Side-chain choices for a nanobody against a molybdopterin synthase sulfur carrier subunit

How does a binder grip a surface made largely of short side chains and exposed backbone? That was the problem at this site on the sulfur carrier subunit of molybdopterin synthase from Actinomycetes. It spanned a threonine-rich loop, strand segments bearing valine and proline, and an alanine-rich helix, with glutamates scattered among them. Covering such a surface means balancing nonpolar contact against the cost of burying polar groups without partners.

Target sequence: MKTVQTTETAVVTLTVRYFAAAKAAAGTAEEQLEVPAGATIDEALAAARSRHDTEFARVLERCSFLLDEVAVRDKSQVVHEGATLDVLPPFAGG

Starting nanobody: QVQLQESGGGLVQAGGSLRLSCAASGRTFRLIYMGWFRKAPGKEREFVAAIWVHGSLTYYADSVKGRFAFSRDNAKNTVYLQMNSLKPEDTAVYYCVATEKFTRRLGRESVWDYWGQGTQVTVSS

The two are predicted to dock like this:
């Protein structure tokens, strides 16, 4: 008999909501994003960027964020299962 | 369309250290994980370590945890496996691997889309 070693990751699912210019750039108002447990907001944003094009990346650079409706001051915060991350471009009338 | 090039293998005495490198080239923007598998004589290939490319999260087989440290250099599209406290049972061909799949099952060979040629690590007693 052989013992098979497997390694599994724990996964966190968050909802990313896009507003205004970010919604236009993302092509959707929201999406589900799966990341490994322990991922930070910065890392979740990097994962979101990889699913979209260059214009989305450009818009994202100018955005601020809410995590569960609380302003994000430190993107090194770890995201939790079921979190909502709001992506808010600067208010510019556009 | 991703090529993986390993380096750093060699001969080392038990208790010693080696550092493996793997450079990824080509269309790397879709990669999700990079990792290492190894093949010892008479054994099936086994998972060693993996890293999530969008962050610093790393995963290790139980047999190497605490002895091996996996890291990534974003600027060079390169990952490193620092192997310390090496044992004769670590003797194997080490393969750099990469995948475009988000998966919970990093230990499964079929998950990994790209494989390097392998680099020999030999640990003498």
């Amino acid at each position: 008999m052989k013992t098979v070693q497997t390694t599994e990751t724990a996964v966190v699912t968050l909802t990313v909501r896009y507003f205004a210019a970010a919604k236009a750039a993302a092509g959707t108002a929201e999406e589900q994003l799966e990341v490994p447990a322990g991922a930070t907001i910065d890392e979740a944003l990097a994962a979101a960027r990889s699913r979209h094009d260059t214009e989305f990346a450009r818009v994202l650079e100018r955005c601020s964020f809410l995590l569960d409706e609380v302003a994000v001051r430190d993107k090194s915060q770890v995201v939790h299962e079921g979190a909502t991350l709001d992506v808010l471009p600067p208010f510019a009338g556009g | 369309q991703v090529q993986l090039q390993e380096s750093g293998g060699g001969l080392v005495q038990a208790g010693g250290s080696l550092r493996l490198s793997c450079a990824a080239s080509g269309r790397t923007f879709r990669l999700i994980y990079m990792g290492w598998f190894r093949k010892a004589p008479g054994k099936e290939r086994e998972f060693v370590a993996a890293i999530w490319v969008h962050g610093s999260l790393t995963y290790y087989a139980d047999s190497v945890k605490g002895r091996f440290a996996f890291s990534r250099d974003n600027a060079k599209n390169t990952v490193y496996l620092q192997m310390n406290s090496l044992k004769p049972e670590d003797t194997a061909v080490y393969y750099c691997v990469a995948t475009e799949k988000f998966t919970r099952r990093l230990g499964r060979e079929s998950v990994w889309d790209y494989w390097g040629q392998g680099t020999q690590v030999t640990v003498s007693s």

Every structure and verdict here came from computation, and none was checked by experiment. Residues are numbered sequentially along each chain, without an antibody numbering scheme. All substitutions were in the nanobody, and each trial was made on and compared with the best design so far, called the template.

In the starting model, the nanobody's CDR2 lay across the target from Val35 to Ala47. Its CDR3 followed target residues Thr7 to Val11 and reached over to Glu34, Val35 and Pro36, while framework residue Phe47 met target Thr7.

Trial 1. Phe29 to Ser, in CDR1, came out ahead in the prediction. The phenylalanine had only grazed target Ser50, and the serine made no lasting contact with the target. Removing a large nonpolar group with little to do may have helped, but the contacts did not explain the gain. Ser29 entered the template.

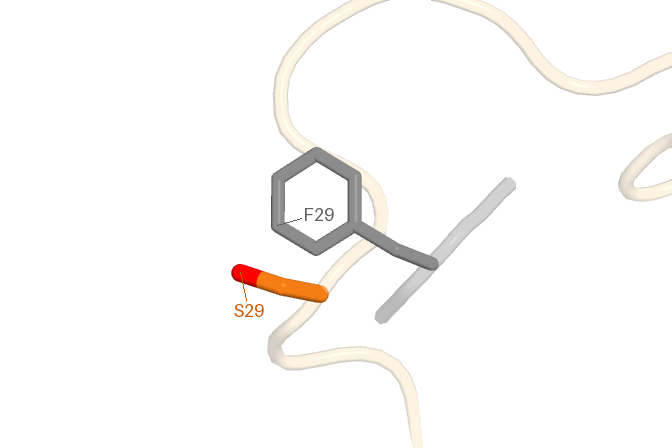
Phe29 to Ser, with the old side chain gray and the new one orange; target residues are blue in these close-ups, though none is near enough to appear here. Here and below, any dashes link polar atoms that lie close in one sampled model; only those that persist from model to model count as bonds in the text.

Trial 2. Leu106 to Gln, in CDR3, scored below the template. Leucine had rested against target Thr9, and glutamine hydrogen-bonded to that residue instead. Elsewhere, binder Thr103 lost its backbone hydrogen bond to target Thr9, and binder Leu57 lost touch with target Gly38. An amide must shed water to bond at an interface, so the new bond probably did not repay the lost contacts. Leu106 stayed.

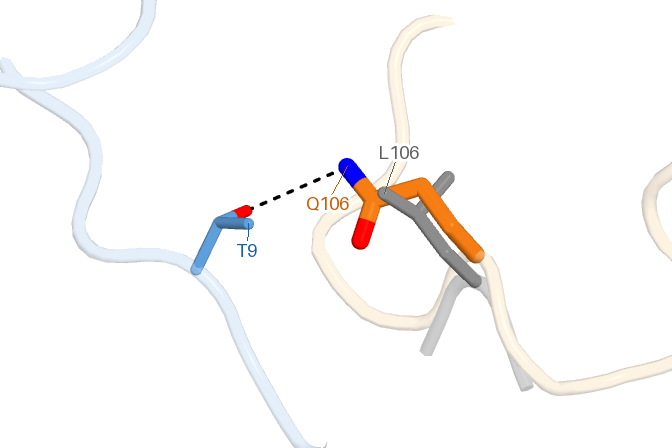
Leu106 to Gln, shown with target Thr9.

Trial 3. Thr103 to Tyr, also in CDR3, was predicted to bind worse. Threonine had formed a backbone hydrogen bond to target Thr9, whereas the tyrosine variant could not be placed reliably on the target. A large ring replacing a short, branched side chain may have disturbed the loop, although no new contacts were available to confirm that. The template was unchanged.

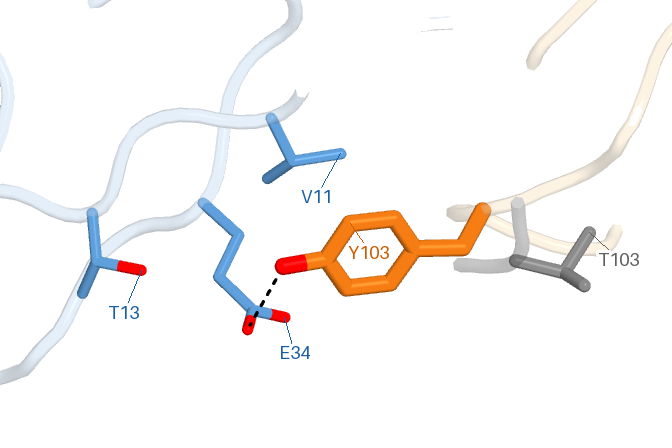
Thr103 to Tyr, shown with target Val11, Thr13 and Glu34.

Trial 4. Leu57 to Phe, in CDR2, was inferior by the score. Leucine had lain against target Pro36 and Gly38, and with phenylalanine the binding arrangement became uncertain. Both side chains are hydrophobic, which suggested that shape mattered against this stretch of target backbone. Leucine was retained.

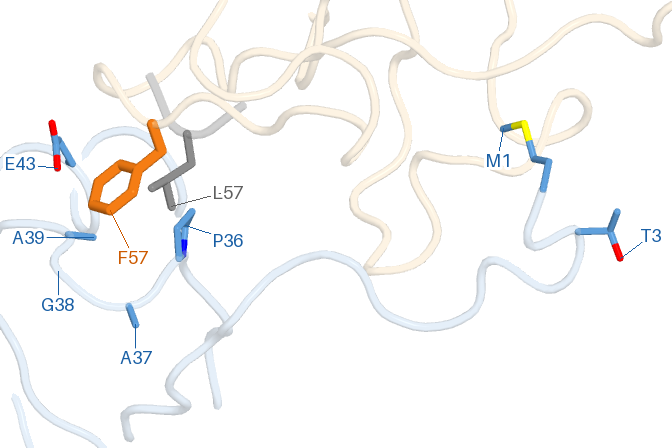
Leu57 to Phe, shown with nearby target residues including Pro36, Gly38 and Ala39.

Trial 5. His54 to Leu in CDR2, together with Arg104 to Ser in CDR3, came out far behind in the prediction. The histidine had covered Ala46 and Ala47 on the target helix, and the arginine had leaned on target Val11. No dependable model of the complex emerged. Serine lacks arginine's long hydrocarbon stem, and leucine lacks histidine's flat, polar ring, so either could have been responsible. Neither was kept.

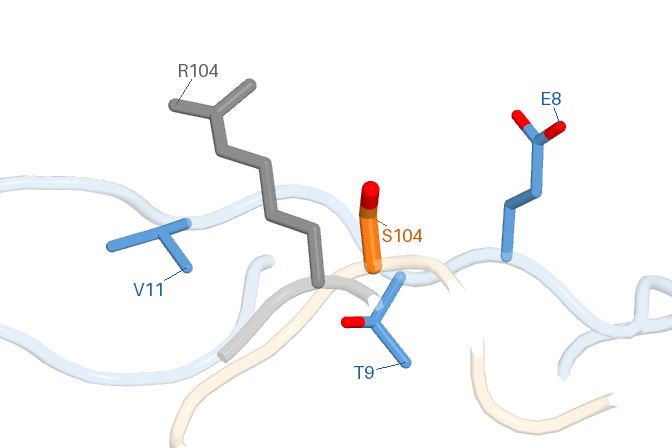
Arg104 to Ser, shown with target Glu8, Thr9 and Val11.

Trial 6. Phe102 to Ile, in CDR3, was predicted to bind better. Isoleucine touched the same target residues as phenylalanine: Val11, Glu34, Val35 and Pro36. Binder Tyr33 gained contact with target Pro36, while binder Thr103 gave up its backbone hydrogen bond to target Thr9. The smaller, branched side chain may have nestled more comfortably among the valines and let its neighbours settle. Ile102 joined Ser29 in the template.

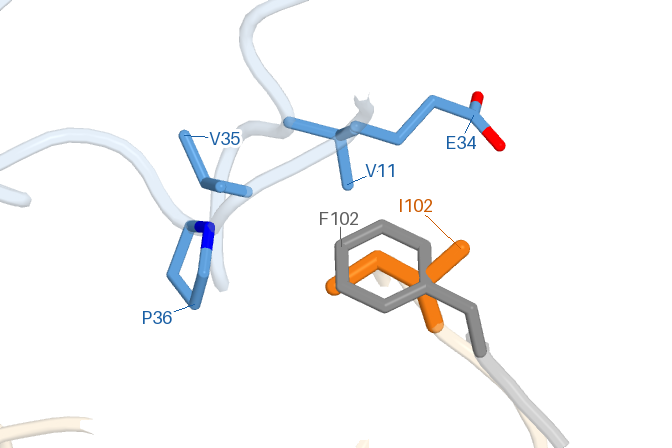
Phe102 to Ile, shown with target Val11, Glu34, Val35 and Pro36.

Trial 7. His54 to Gly scored far below the template. In the template, the histidine both covered target Ala46 and Ala47 and hydrogen-bonded to target Ser50. Glycine could supply neither interaction, and the variant had no trustworthy placement. A ring offering both a flat face and a polar edge seemed well suited to this helix, which was also consistent with trial 5. His54 remained.

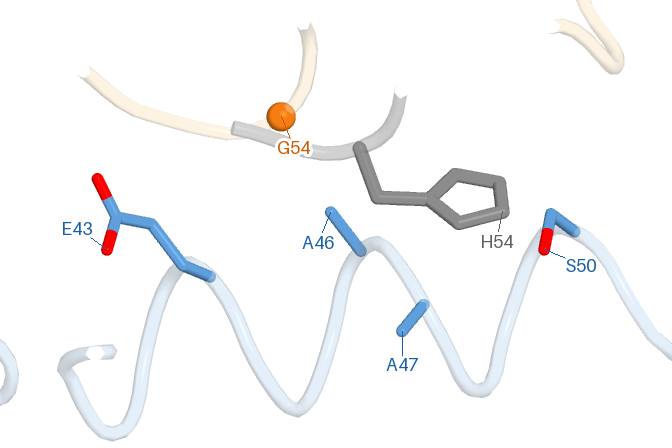
His54 to Gly, shown with target Glu43, Ala46, Ala47 and Ser50.

Trial 8. Tyr59 to His, in CDR2, was predicted to bind much worse. Tyrosine had pressed against target Thr9, but with histidine the prediction did not settle on a convincing complex. The smaller, more polar ring probably offered too little surface to cover the threonine. It was not carried forward.

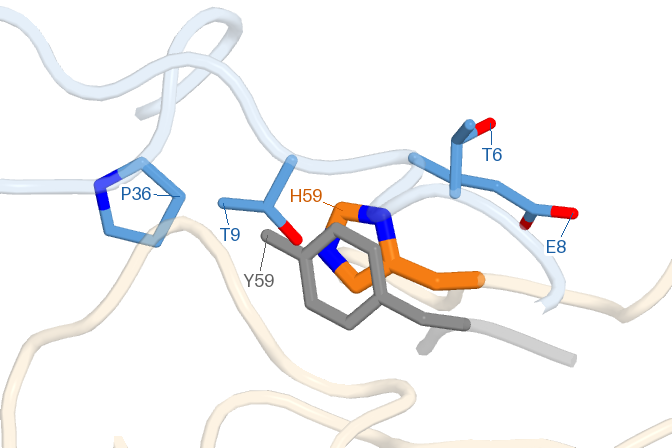
Tyr59 to His, shown with target Thr6, Glu8, Thr9 and Pro36.

Trial 9. Gly55 to His, in CDR2, was markedly inferior by the score. Glycine had made only glancing contact with target Glu43, and the variant's position on the target was unresolved. Glycine can fit tight spaces and adopt backbone angles that strain other residues, so a side chain here may have crowded the interface or distorted the turn. The template kept Gly55.

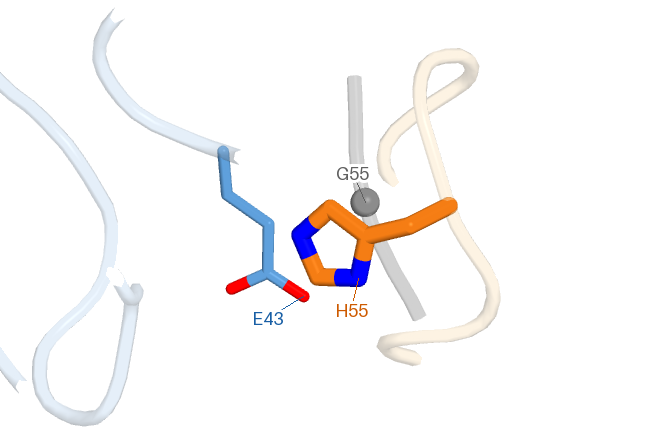
Gly55 to His, shown with target Glu43.

Trial 10. Tyr33 to Met in CDR1, combined with Trp52 to Tyr in CDR2, fell far behind in the prediction. Tyr33 had touched target Pro36, and Trp52 had spanned target Val35, Pro36, Ala39 and Glu43. The variant yielded no reliable binding arrangement. Losing one ring and shrinking another plausibly stripped cover from around the proline, though the blame could not be divided between them. Both substitutions were dropped.

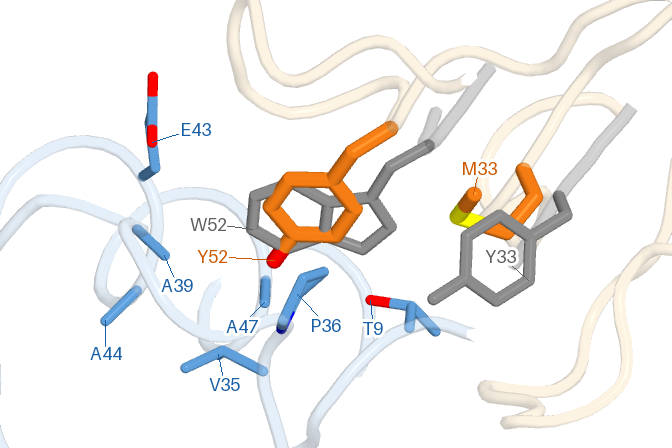
Tyr33 to Met and Trp52 to Tyr, shown with target residues including Val35, Pro36, Ala39 and Glu43.

Trial 11. Tyr59 to Trp, paired with Leu106 to Phe, was superior by the score. Tryptophan kept tyrosine's contact with target Thr9 and also reached target Pro36. Phenylalanine preserved leucine's backbone-to-backbone hydrogen bond with target Thr7 and added packing along target Thr7, Glu8 and Thr9. Meanwhile, binder Tyr33 and Ile102 lost their packing against the proline. Broader nonpolar coverage of the target loop was a likely reason for the gain, but neither substitution could be credited alone. Both entered the template.

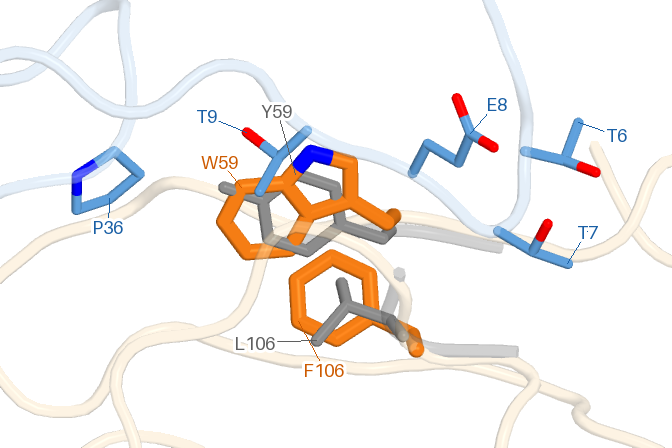
Tyr59 to Trp and Leu106 to Phe, shown with target Thr6 through Thr9 and Pro36.

Trial 12. Tyr33 to Asn scored far below the template. By now the tyrosine only brushed target Thr9 and Pro36, yet the asparagine variant could not be positioned with confidence. Such faint contacts did not account for so large a drop. The ring may have supported neighbouring binder side chains, a role that methionine in trial 10 might also have failed to fill. Tyr33 stayed.

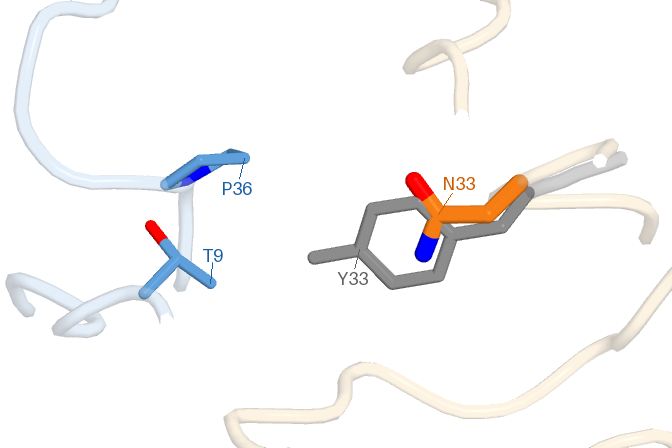
Tyr33 to Asn, shown with target Thr9 and Pro36.

Trial 13. Leu57 to Val was predicted to bind much worse. Leucine had still been resting on target Pro36 and Gly38, and valine left the complex poorly defined. Valine is shorter and branches closer to the backbone. Since the larger phenylalanine had also lost ground, this position appeared to favor leucine's particular reach and shape. The template did not change.

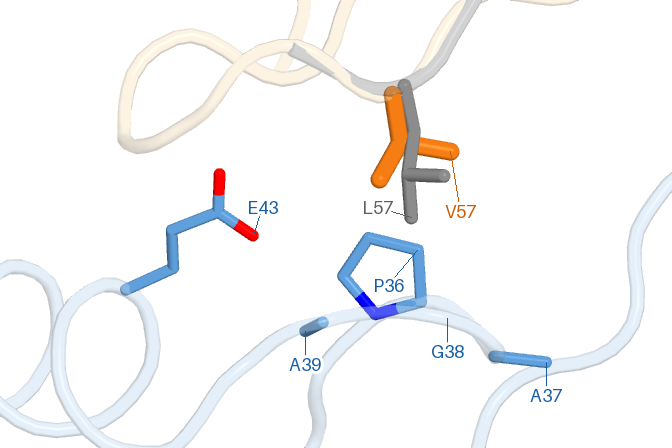
Leu57 to Val, shown with target Pro36 through Ala39 and Glu43.

Trial 14. Phe106 to His came out behind in the prediction. Histidine kept the backbone-to-backbone hydrogen bond with target Thr7 and added a bond to that residue's backbone, but it lost phenylalanine's packing along target Thr7, Glu8 and Thr9. As with glutamine in trial 2, a polar bond seemed a poor exchange for nonpolar contact here. Phe106 was retained.

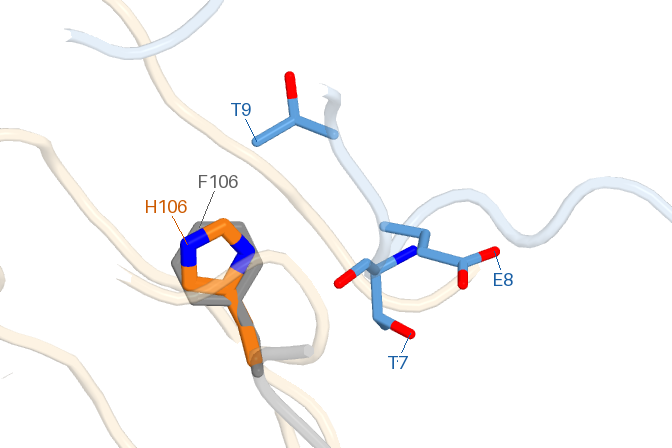
Phe106 to His, shown with target Thr7, Glu8 and Thr9.

Trial 15. Gly107 to Tyr, in CDR3, was greatly inferior by the score. Glycine had only skimmed target Thr7, and no credible placement was found for the variant. A bulky ring may have reshaped the binder loop or pushed the adjacent Phe106 away from the target. Gly107 remained.

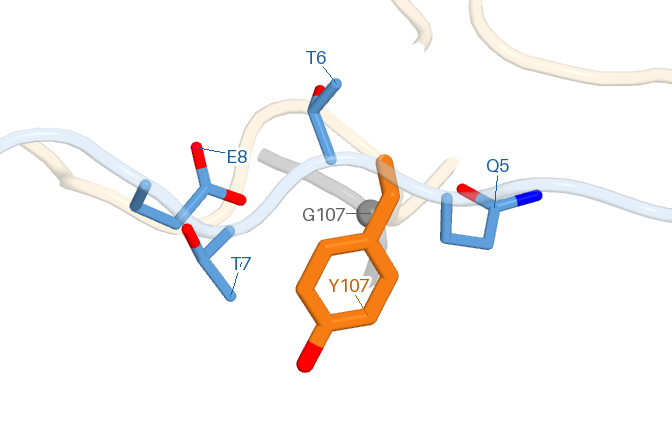
Gly107 to Tyr, shown with target Gln5, Thr6, Thr7 and Glu8.

Trial 16. Gly55 to Arg, along with Arg104 to Met, scored far below the template. Gly55 had sat at the edge of contact with target Glu43, while Arg104 had paired its backbone with target Thr9 and lain against target Val11. The new complex was too uncertain to interpret. Arginine might have formed a salt bridge with the glutamate, but trial 9 had suggested little tolerance for bulk at position 55. That alone could explain the drop, leaving methionine's effect unknown. Neither substitution was adopted.

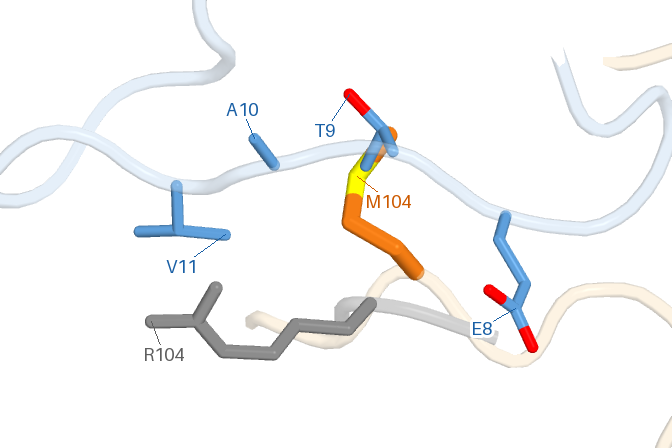
Arg104 to Met, with the variant laid onto the earlier design's pose beside target Glu8, Thr9, Ala10 and Val11.

The best design overall was the one from trial 11, carrying Ser29, Trp59, Ile102 and Phe106. It was predicted to bind far better than the starting nanobody, although its modelled interface was only moderately confident.

Final nanobody: QVQLQESGGGLVQAGGSLRLSCAASGRTSRLIYMGWFRKAPGKEREFVAAIWVHGSLTWYADSVKGRFAFSRDNAKNTVYLQMNSLKPEDTAVYYCVATEKITRRFGRESVWDYWGQGTQVTVSS

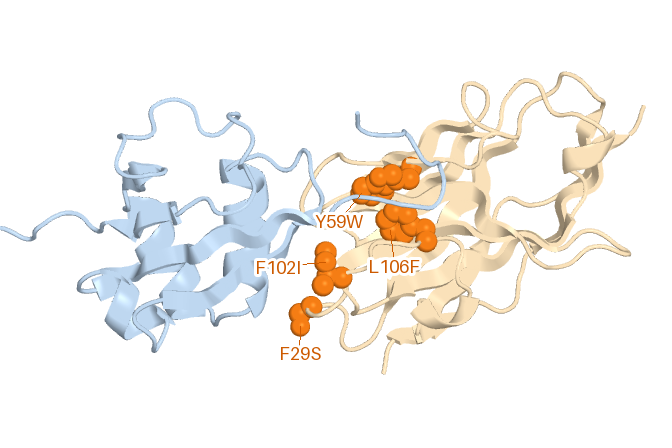
The whole final complex, with the target pale blue, the binder pale orange and the side chains that differ from the start as orange spheres.

For this target, the predictions favored well-fitted nonpolar cover alongside backbone pairing. On the target's Thr7 to Thr9 loop, that meant large nonpolar rings at binder positions 59 and 106, which were gained together, plus backbone hydrogen bonds from Arg104 and Phe106. Binder Phe47 and Arg105 also touched this loop but were never varied. Around the target's valines and Pro36, the preferred set was a branched Ile102, a medium-sized Leu57 and the broad Trp52, though the last was only replaced as part of a pair. On the target helix, binder His54 combined cover of the alanines with a bond to Ser50, and binder Ser56 hydrogen-bonded to Glu43. At binder position 29, away from close contact, serine was favored over phenylalanine.

The predictions argued against trading nonpolar contact for polar groups at binder positions 59 and 106, resizing Leu57, stripping the side chain from His54, or putting a large ring at 103. They also favored keeping binder Tyr33, Gly55 and Gly107, which made little contact with the target yet fared badly in every replacement tried.